# Designing a minibinder against a Fundidesulfovibrio MORN repeat protein

The target is a MORN repeat protein from Fundidesulfovibrio, or possibly one domain of it.

Target sequence: MRVLFLLLLLAFTAVPARSMDQPSVSPEEMEERGGLIHKAGDNAPFTGLVRDLHASGKPRLEARYEAGRLAWSRLWYESGQLAEEVAVAQDTWTIKRYAENGRIEEETVARFRDGRKFSEQSRLWDESGVLRTEAGFQGGKLQGPLKEYAPDGALVRDEVYEQGKLVRKNK

The starting design is a 68-residue minibinder: MIYQFLLDEQDDPALLKLAKAAVEAAKANGMTEKPEDFTGTIDGERYRVRVYPNNLPFLGYRVRLEEE

Here is the predicted structure of the unmutated complex.
């Protein structure tokens, strides 16, 4: 029992931070080939960190790639506030954007199939923190429910779309 | 009407023309971390065009167009 507990503790404490210490490259050093990200001049798809800085030297961008595919990214304002984060799980991308005061502005979930965006769903908040829009898209056109809210939070539009065409109007 | 797409996923010439113009304007303004809004028209209808920053290699520009 003590040996198993010690091994679990070492595994949890040792793995995530140390595996992230790969050399970083700048965005300008990257290229795309066949749907995969490479460091320019390298034949193997890129694994590691992409980093960029504000002119002040503060972090601006950090992105992890694994075998040429994005695993996650973070973008910061000059102030140090998180502006955007992206997480990738299988073929699902979750994108969150924040105002400079830390308020959530957008949450988007995009699903990919065969390397192409298949669908996405978005929630948008206004400057007062009120949810204003919920919408789904497929091929860039409205698909499924569309809901819009007034500044006081009241539902003012409730529709269903199929490939950009209104098929039901609930409100 | 509302549209949301990456530039490379859109085939409609009118949507692409407006989206590309907005992206070029955002780049000329020095866009970095914040989205920028522009206005334009398609067949006489006014649209607000939001351009999101493209800070990841080869992700492409994402835009949202909303009819006003």

The site lies mostly on the target's strands and the loops between them. It mixes charged residues such as R60, R97, K117 and E120 with nonpolar ones such as L75 and F137.

All structures here are computed, and every statement about binding is a prediction from a modeled interface, not a measurement. Each variant is compared with the template, meaning the best design up to that point.

## Q4->G

The model predicts weaker binding for Q4->G. In the binder's first strand, Q4 hydrogen-bonds to target E120 and S122, rests against E120 and F137, and pairs backbone to backbone with G140. Glycine only grazes target K117, F137 and G140. Removing the side chain removes its hydrogen bonds, and glycine's flexibility may also loosen the backbone pairing. The template keeps Q4.

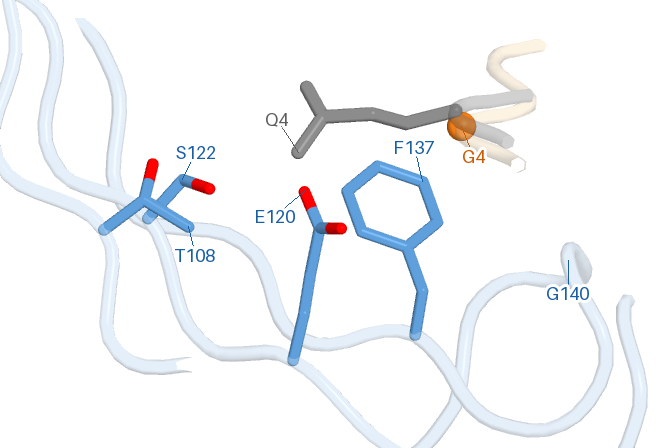
Q4->G near target E120, S122, F137 and G140, with the old side chain gray, the new one orange and target residues blue. Throughout, dashed lines are the polar contacts of just the one model drawn; the text goes by what most predictions agree on, which may be fewer bonds.

## E9->Y

With E9->Y, the variant is expected to fall far behind the template as a binder. E9, in the loop after the first strand, lies against target K117 and forms a salt bridge with it. Tyrosine finds no lasting contact, and the binder shifts position.

Binder D8 takes up a salt bridge with K117 but also comes close to the like-charged target E120. Binder P53 reaches target L75, while I2 leaves target L142 and L146 and Q4 leaves F137. The acid at position 9 appears to help hold the first strand in place, so it stays.

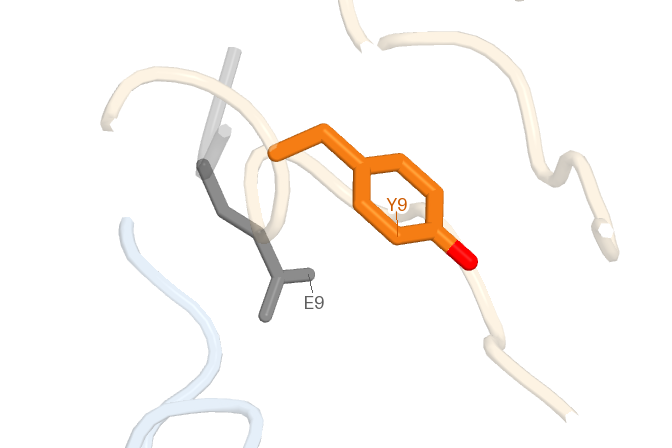
E9->Y, with the old binder overlaid on the new pose and no target residue near enough to draw.

## E9->F

Carrying E9->F, the binder is predicted to attach far less firmly. Phenylalanine also gives up the salt bridge to target K117, finds no steady partner and leaves the binder in a shifted pose. Binder Q4 loses its hydrogen bonds to target E120 and S122. Binder R62 gains a salt bridge with target E84 but approaches the positive R97.

The two aromatic residues fare alike, which suggests that a ring, with or without a hydroxyl, cannot replace the charge pairing. E9 is retained.

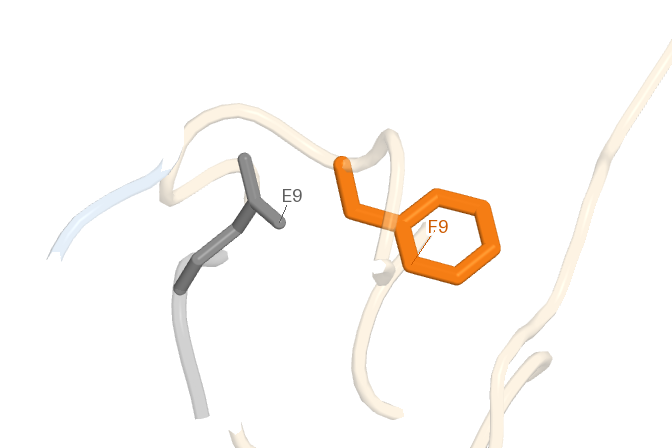
E9->F, with the old binder superimposed on the new pose and no target residue within drawing range.

## Q4->L

Q4->L makes the binder far less potent than the template in the model. Leucine still touches target E120, but the hydrogen bonds to E120 and S122 and the backbone pairing with G140 are gone. Nearby, binder I2 loses target F137, L142 and L146.

Leucine has roughly glutamine's bulk without its amide. Taken with the glycine result, this suggests that position 4 needs hydrogen-bonding ability and that filling the space is not enough. Q4 stays.

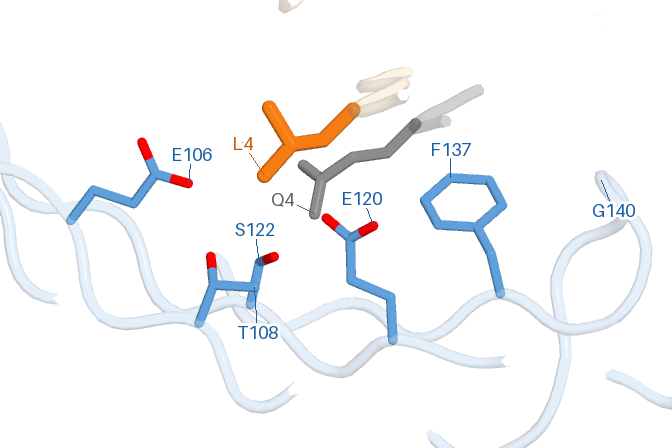
Q4->L among target E106, T108, E120, S122, F137 and G140.

## L6->D

The prediction for L6->D is improved binding. L6, also in the first strand, only brushes target K117, whereas aspartate forms a salt bridge with it. Binder Y3 now meets target K141 and F5 meets G140, although I2 loses L146.

The likely benefit is that a poorly engaged hydrophobic side chain becomes a charge partner for the lysine. This variant becomes the template.

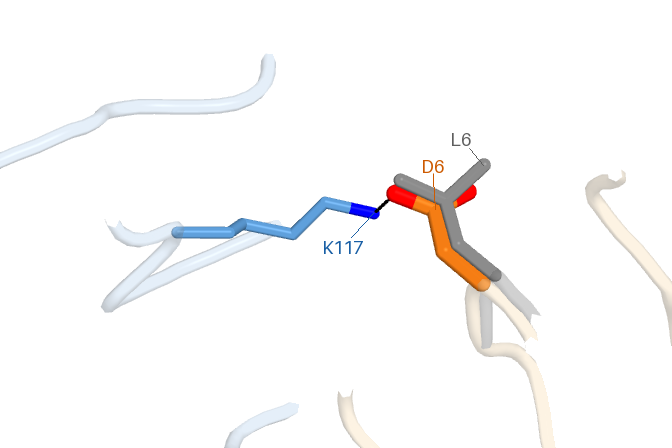
L6->D beside target K117.

## N55->D

With N55->D, the variant is expected to roughly match the template. N55, in a binder loop on another part of the interface, hydrogen-bonds to target R60 and sits against L61 and L75. Aspartate keeps both leucine contacts and turns the hydrogen bond into a salt bridge.

The added charge brings no clear return, perhaps because a carboxylate is costly to strip of water beside leucines. The substitution is not carried forward.

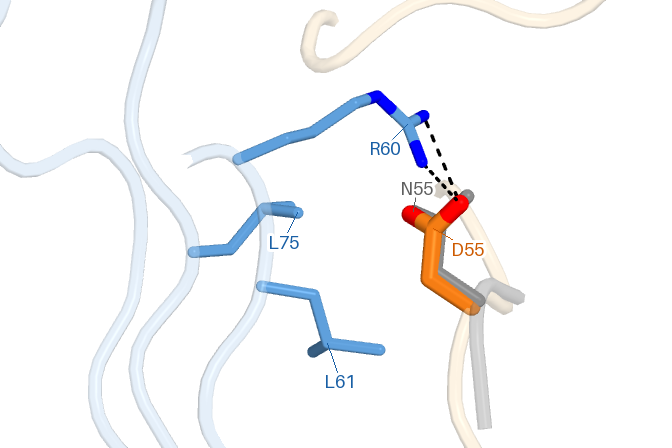
N55->D with target R60, L61 and L75.

## N55->L

Carrying N55->L, the binder should attach more firmly, according to the model. Leucine keeps the contact with target L75 but gives up L61 and the hydrogen bond to R60. That arginine instead forms a hydrogen bond with the backbone of binder M31. Binder L56 loses target L70, and binder L59 loses W93.

These losses make the gain hard to explain from contacts alone. Plausibly a nonpolar side chain suits L75 better than an amide or an acid does, provided R60 has other partners. L55 joins D6 in the template.

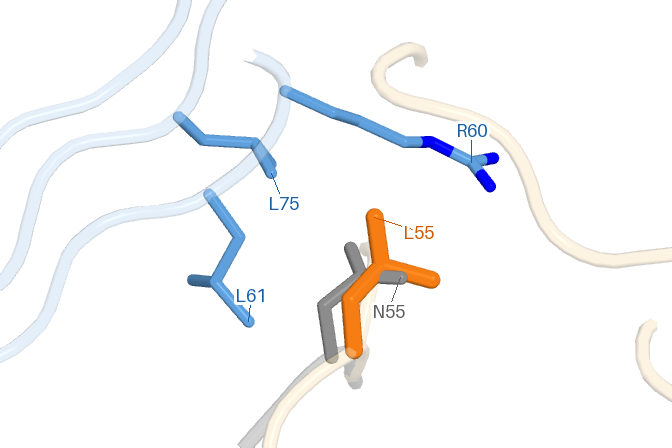
N55->L with target R60, L61 and L75.

## Y3->Q

Y3->Q leaves the binder about equally potent in the prediction. In the first strand, Y3 lies against target K141, and glutamine touches both K141 and G140. Elsewhere, binder I2 loses target L142, binder E33 loses H54, and E9 loses a hydrogen bond to the backbone of target G140.

An aromatic ring seems unnecessary here, but glutamine offers no net advantage, so Y3 remains.

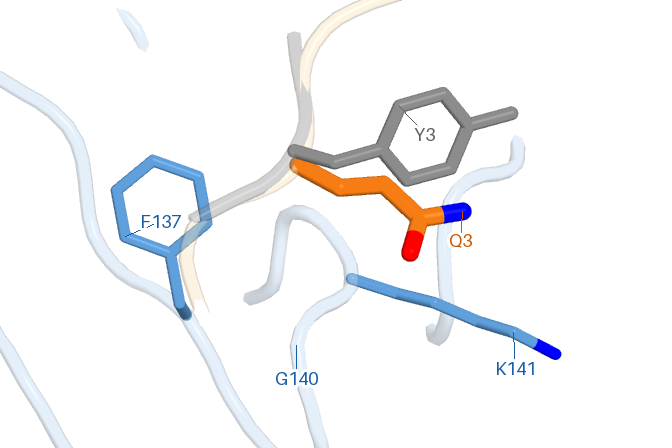
Y3->Q near target F137, G140 and K141.

## K27->L

The model reports essentially unaltered binding for K27->L. This position is in the binder's first helix, and neither lysine nor leucine makes a sustained contact with the target. Binder P53 picks up target L75, with no evident benefit. A neutral result fits a side chain outside the interface, and the template keeps K27.

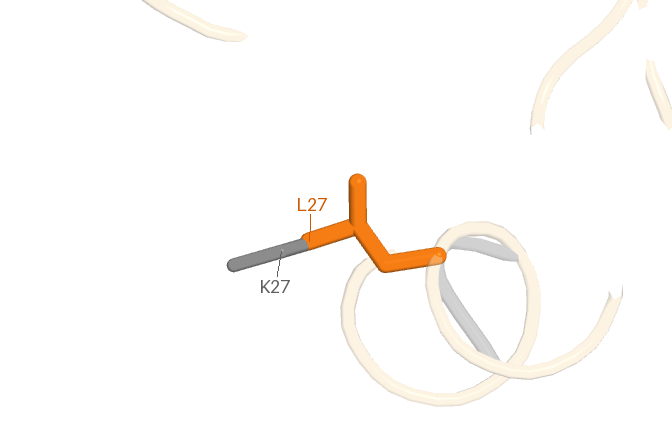
K27->L, with no target residue close enough to show.

## Q10->M

With Q10->M, the variant is predicted to outperform the template. Q10, in the loop after the first strand, only skims target G139 and G140, while methionine settles against G140. Glycine leaves the backbone exposed, and a flexible nonpolar side chain may cover that surface well.

The surroundings adjust too. Binder M1 reaches target L142. Binder E9 trades its hydrogen bond to the G140 backbone for contact with G139 and comes near the like-charged E120. The gain may therefore reflect more than methionine's own contact. M10 enters the template alongside D6 and L55.

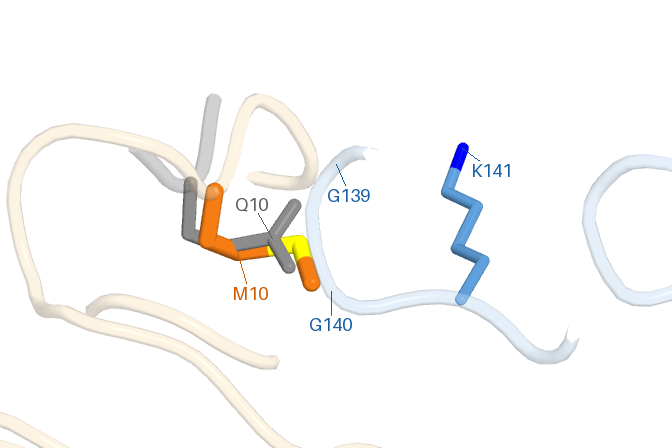
Q10->M against target G139, G140 and K141.

## K34->R

Carrying K34->R, the binder is expected to attach with about equal firmness. In this binder loop, either side chain lies against target Y77 and forms a salt bridge with E100. Binder R62 also gains contact with target I95. A long, positive side chain seems to serve in either form, and K34 is kept.

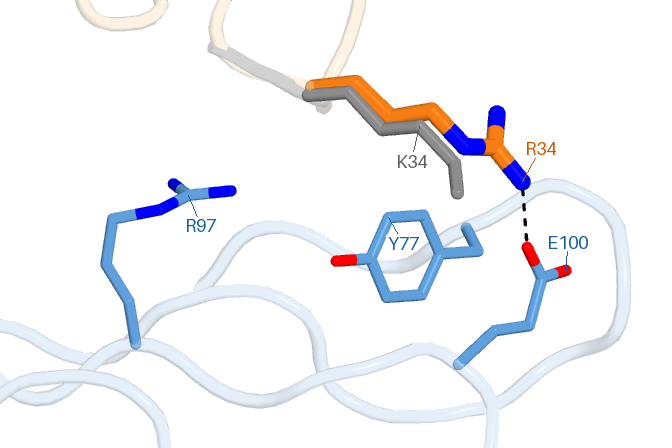
K34->R near target Y77, R97 and E100.

## F5->L

F5->L renders the binder less potent in the model. F5, in the first strand, rests on target G140, which leucine scarcely reaches. New contacts from binder Y3 to G140 and from binder R62 to target I95 do not compensate.

A flat ring probably covers the exposed glycine backbone better than a shorter, branched side chain can. F5 stays.

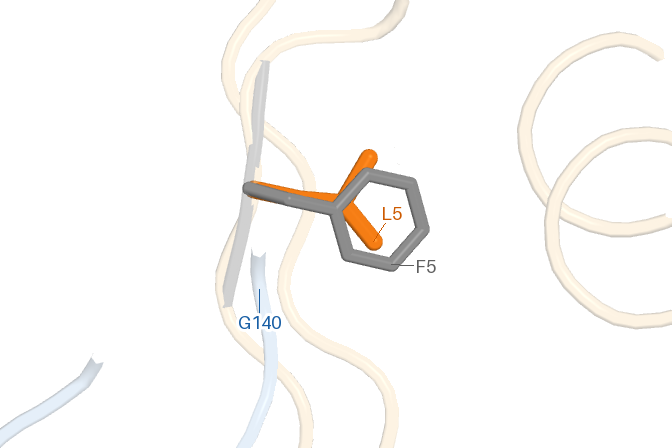
F5->L beside target G140.

## L55->V

Predicted binding is about the same with L55->V. Valine preserves leucine's contact with target L75 and also touches L61. Its parity with leucine supports the inference that nonpolar character matters more here than exact size. The template retains L55.

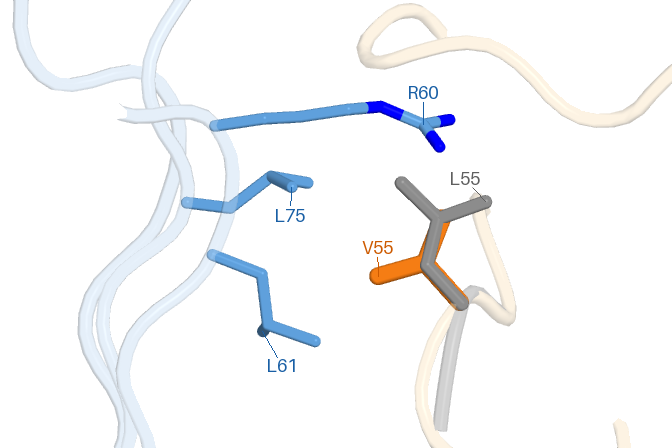
L55->V with target R60, L61 and L75.

## R62->K

With R62->K, the template is roughly matched in predicted binding. R62, in the binder's fourth strand, forms a salt bridge with target E106. Lysine makes only glancing contact with E106, T108 and E120, and binder E9 is no longer close to target E120.

Either this bridge contributes little, or relief of that repulsion offsets its loss, and the variant cannot distinguish the two. R62 remains.

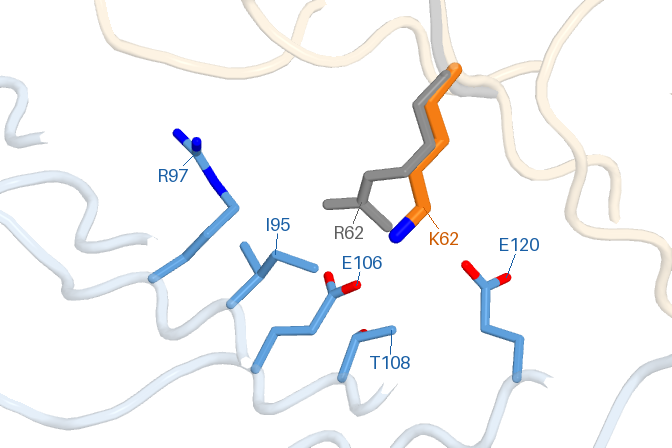
R62->K among target I95, R97, E106, T108 and E120.

## M31->K

Carrying M31->K, the binder is modeled as attaching about as firmly as before. This binder loop residue hydrogen-bonds to target R60 through its backbone, so the bond survives the substitution. Lysine adds a salt bridge to target D52 and lies against R60, while binder P53 gains target L75.

The additions yield no clear gain, possibly because the new bridge also puts a positive charge beside an arginine. M31 is kept.

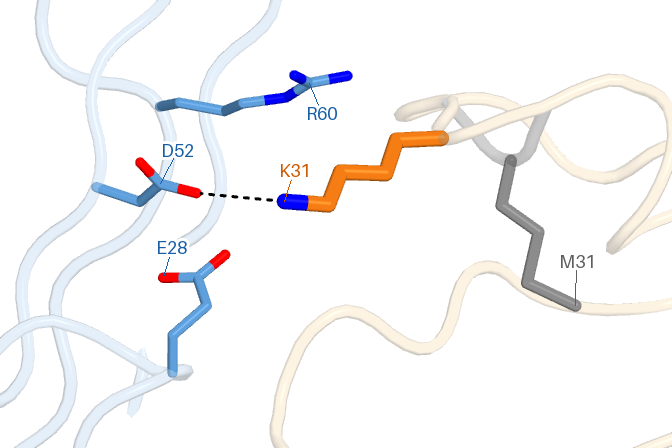
M31->K near target E28, D52 and R60.

## F5->Y

F5->Y leaves predicted potency roughly level with the template. Tyrosine rests on target G140 just as phenylalanine does, and its hydroxyl finds no new partner. Together with the leucine result, this points to the ring as the useful feature. F5 remains in place.

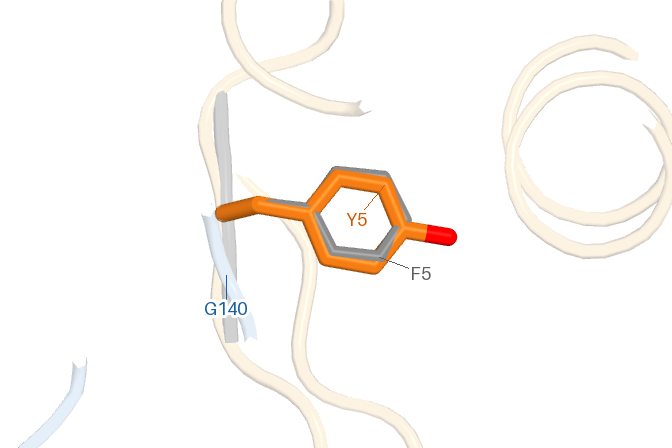
F5->Y beside target G140.

## The resulting design

The best design carries L6->D + N55->L + Q10->M. It is predicted to bind far better than the starting design, and its interface is modeled with confidence.

Final sequence: MIYQFDLDEMDDPALLKLAKAAVEAAKANGMTEKPEDFTGTIDGERYRVRVYPNLLPFLGYRVRLEEE

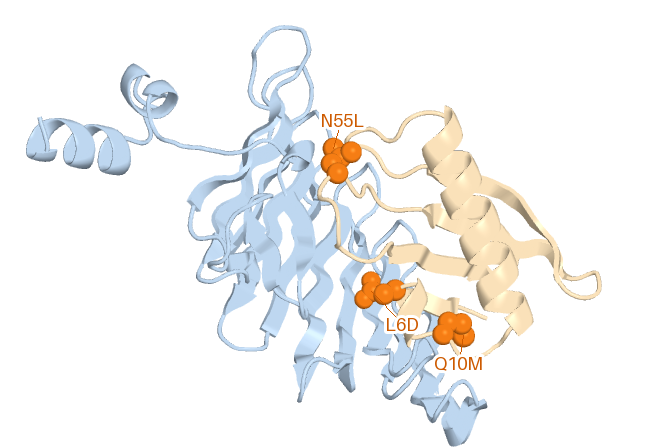
The final complex, with the target pale blue, the binder pale orange and side chains that differ from the start shown as orange spheres.

## What this target wants from a binder

The predictions favor a binder whose first strand and following loop are well anchored. Binder position 4 wants a hydrogen-bonding side chain such as glutamine for target E120 and S122, with its backbone paired to G140. Acids at binder positions 6 and 9 suit target K117. The exposed backbone of target G140 is best covered by an aromatic ring at position 5 and methionine at position 10.

Across the interface, the predictions favor leucine or valine at binder position 55, against target L75, and accept either lysine or arginine at position 34, facing E100. Binder E33 pairs with target R60, and binder F58 lies against target M30, E31, E32 and I37, but neither was varied, so their importance is untested.

The substitutions to avoid, on these predictions, are glycine or leucine at binder position 4, aromatics at 9 and leucine at 5. Positions 3, 27, 31 and 62 tolerate the replacements tried without benefiting. An extra salt bridge is not automatically a gain: it appears to help at target K117, but not at R60 or D52.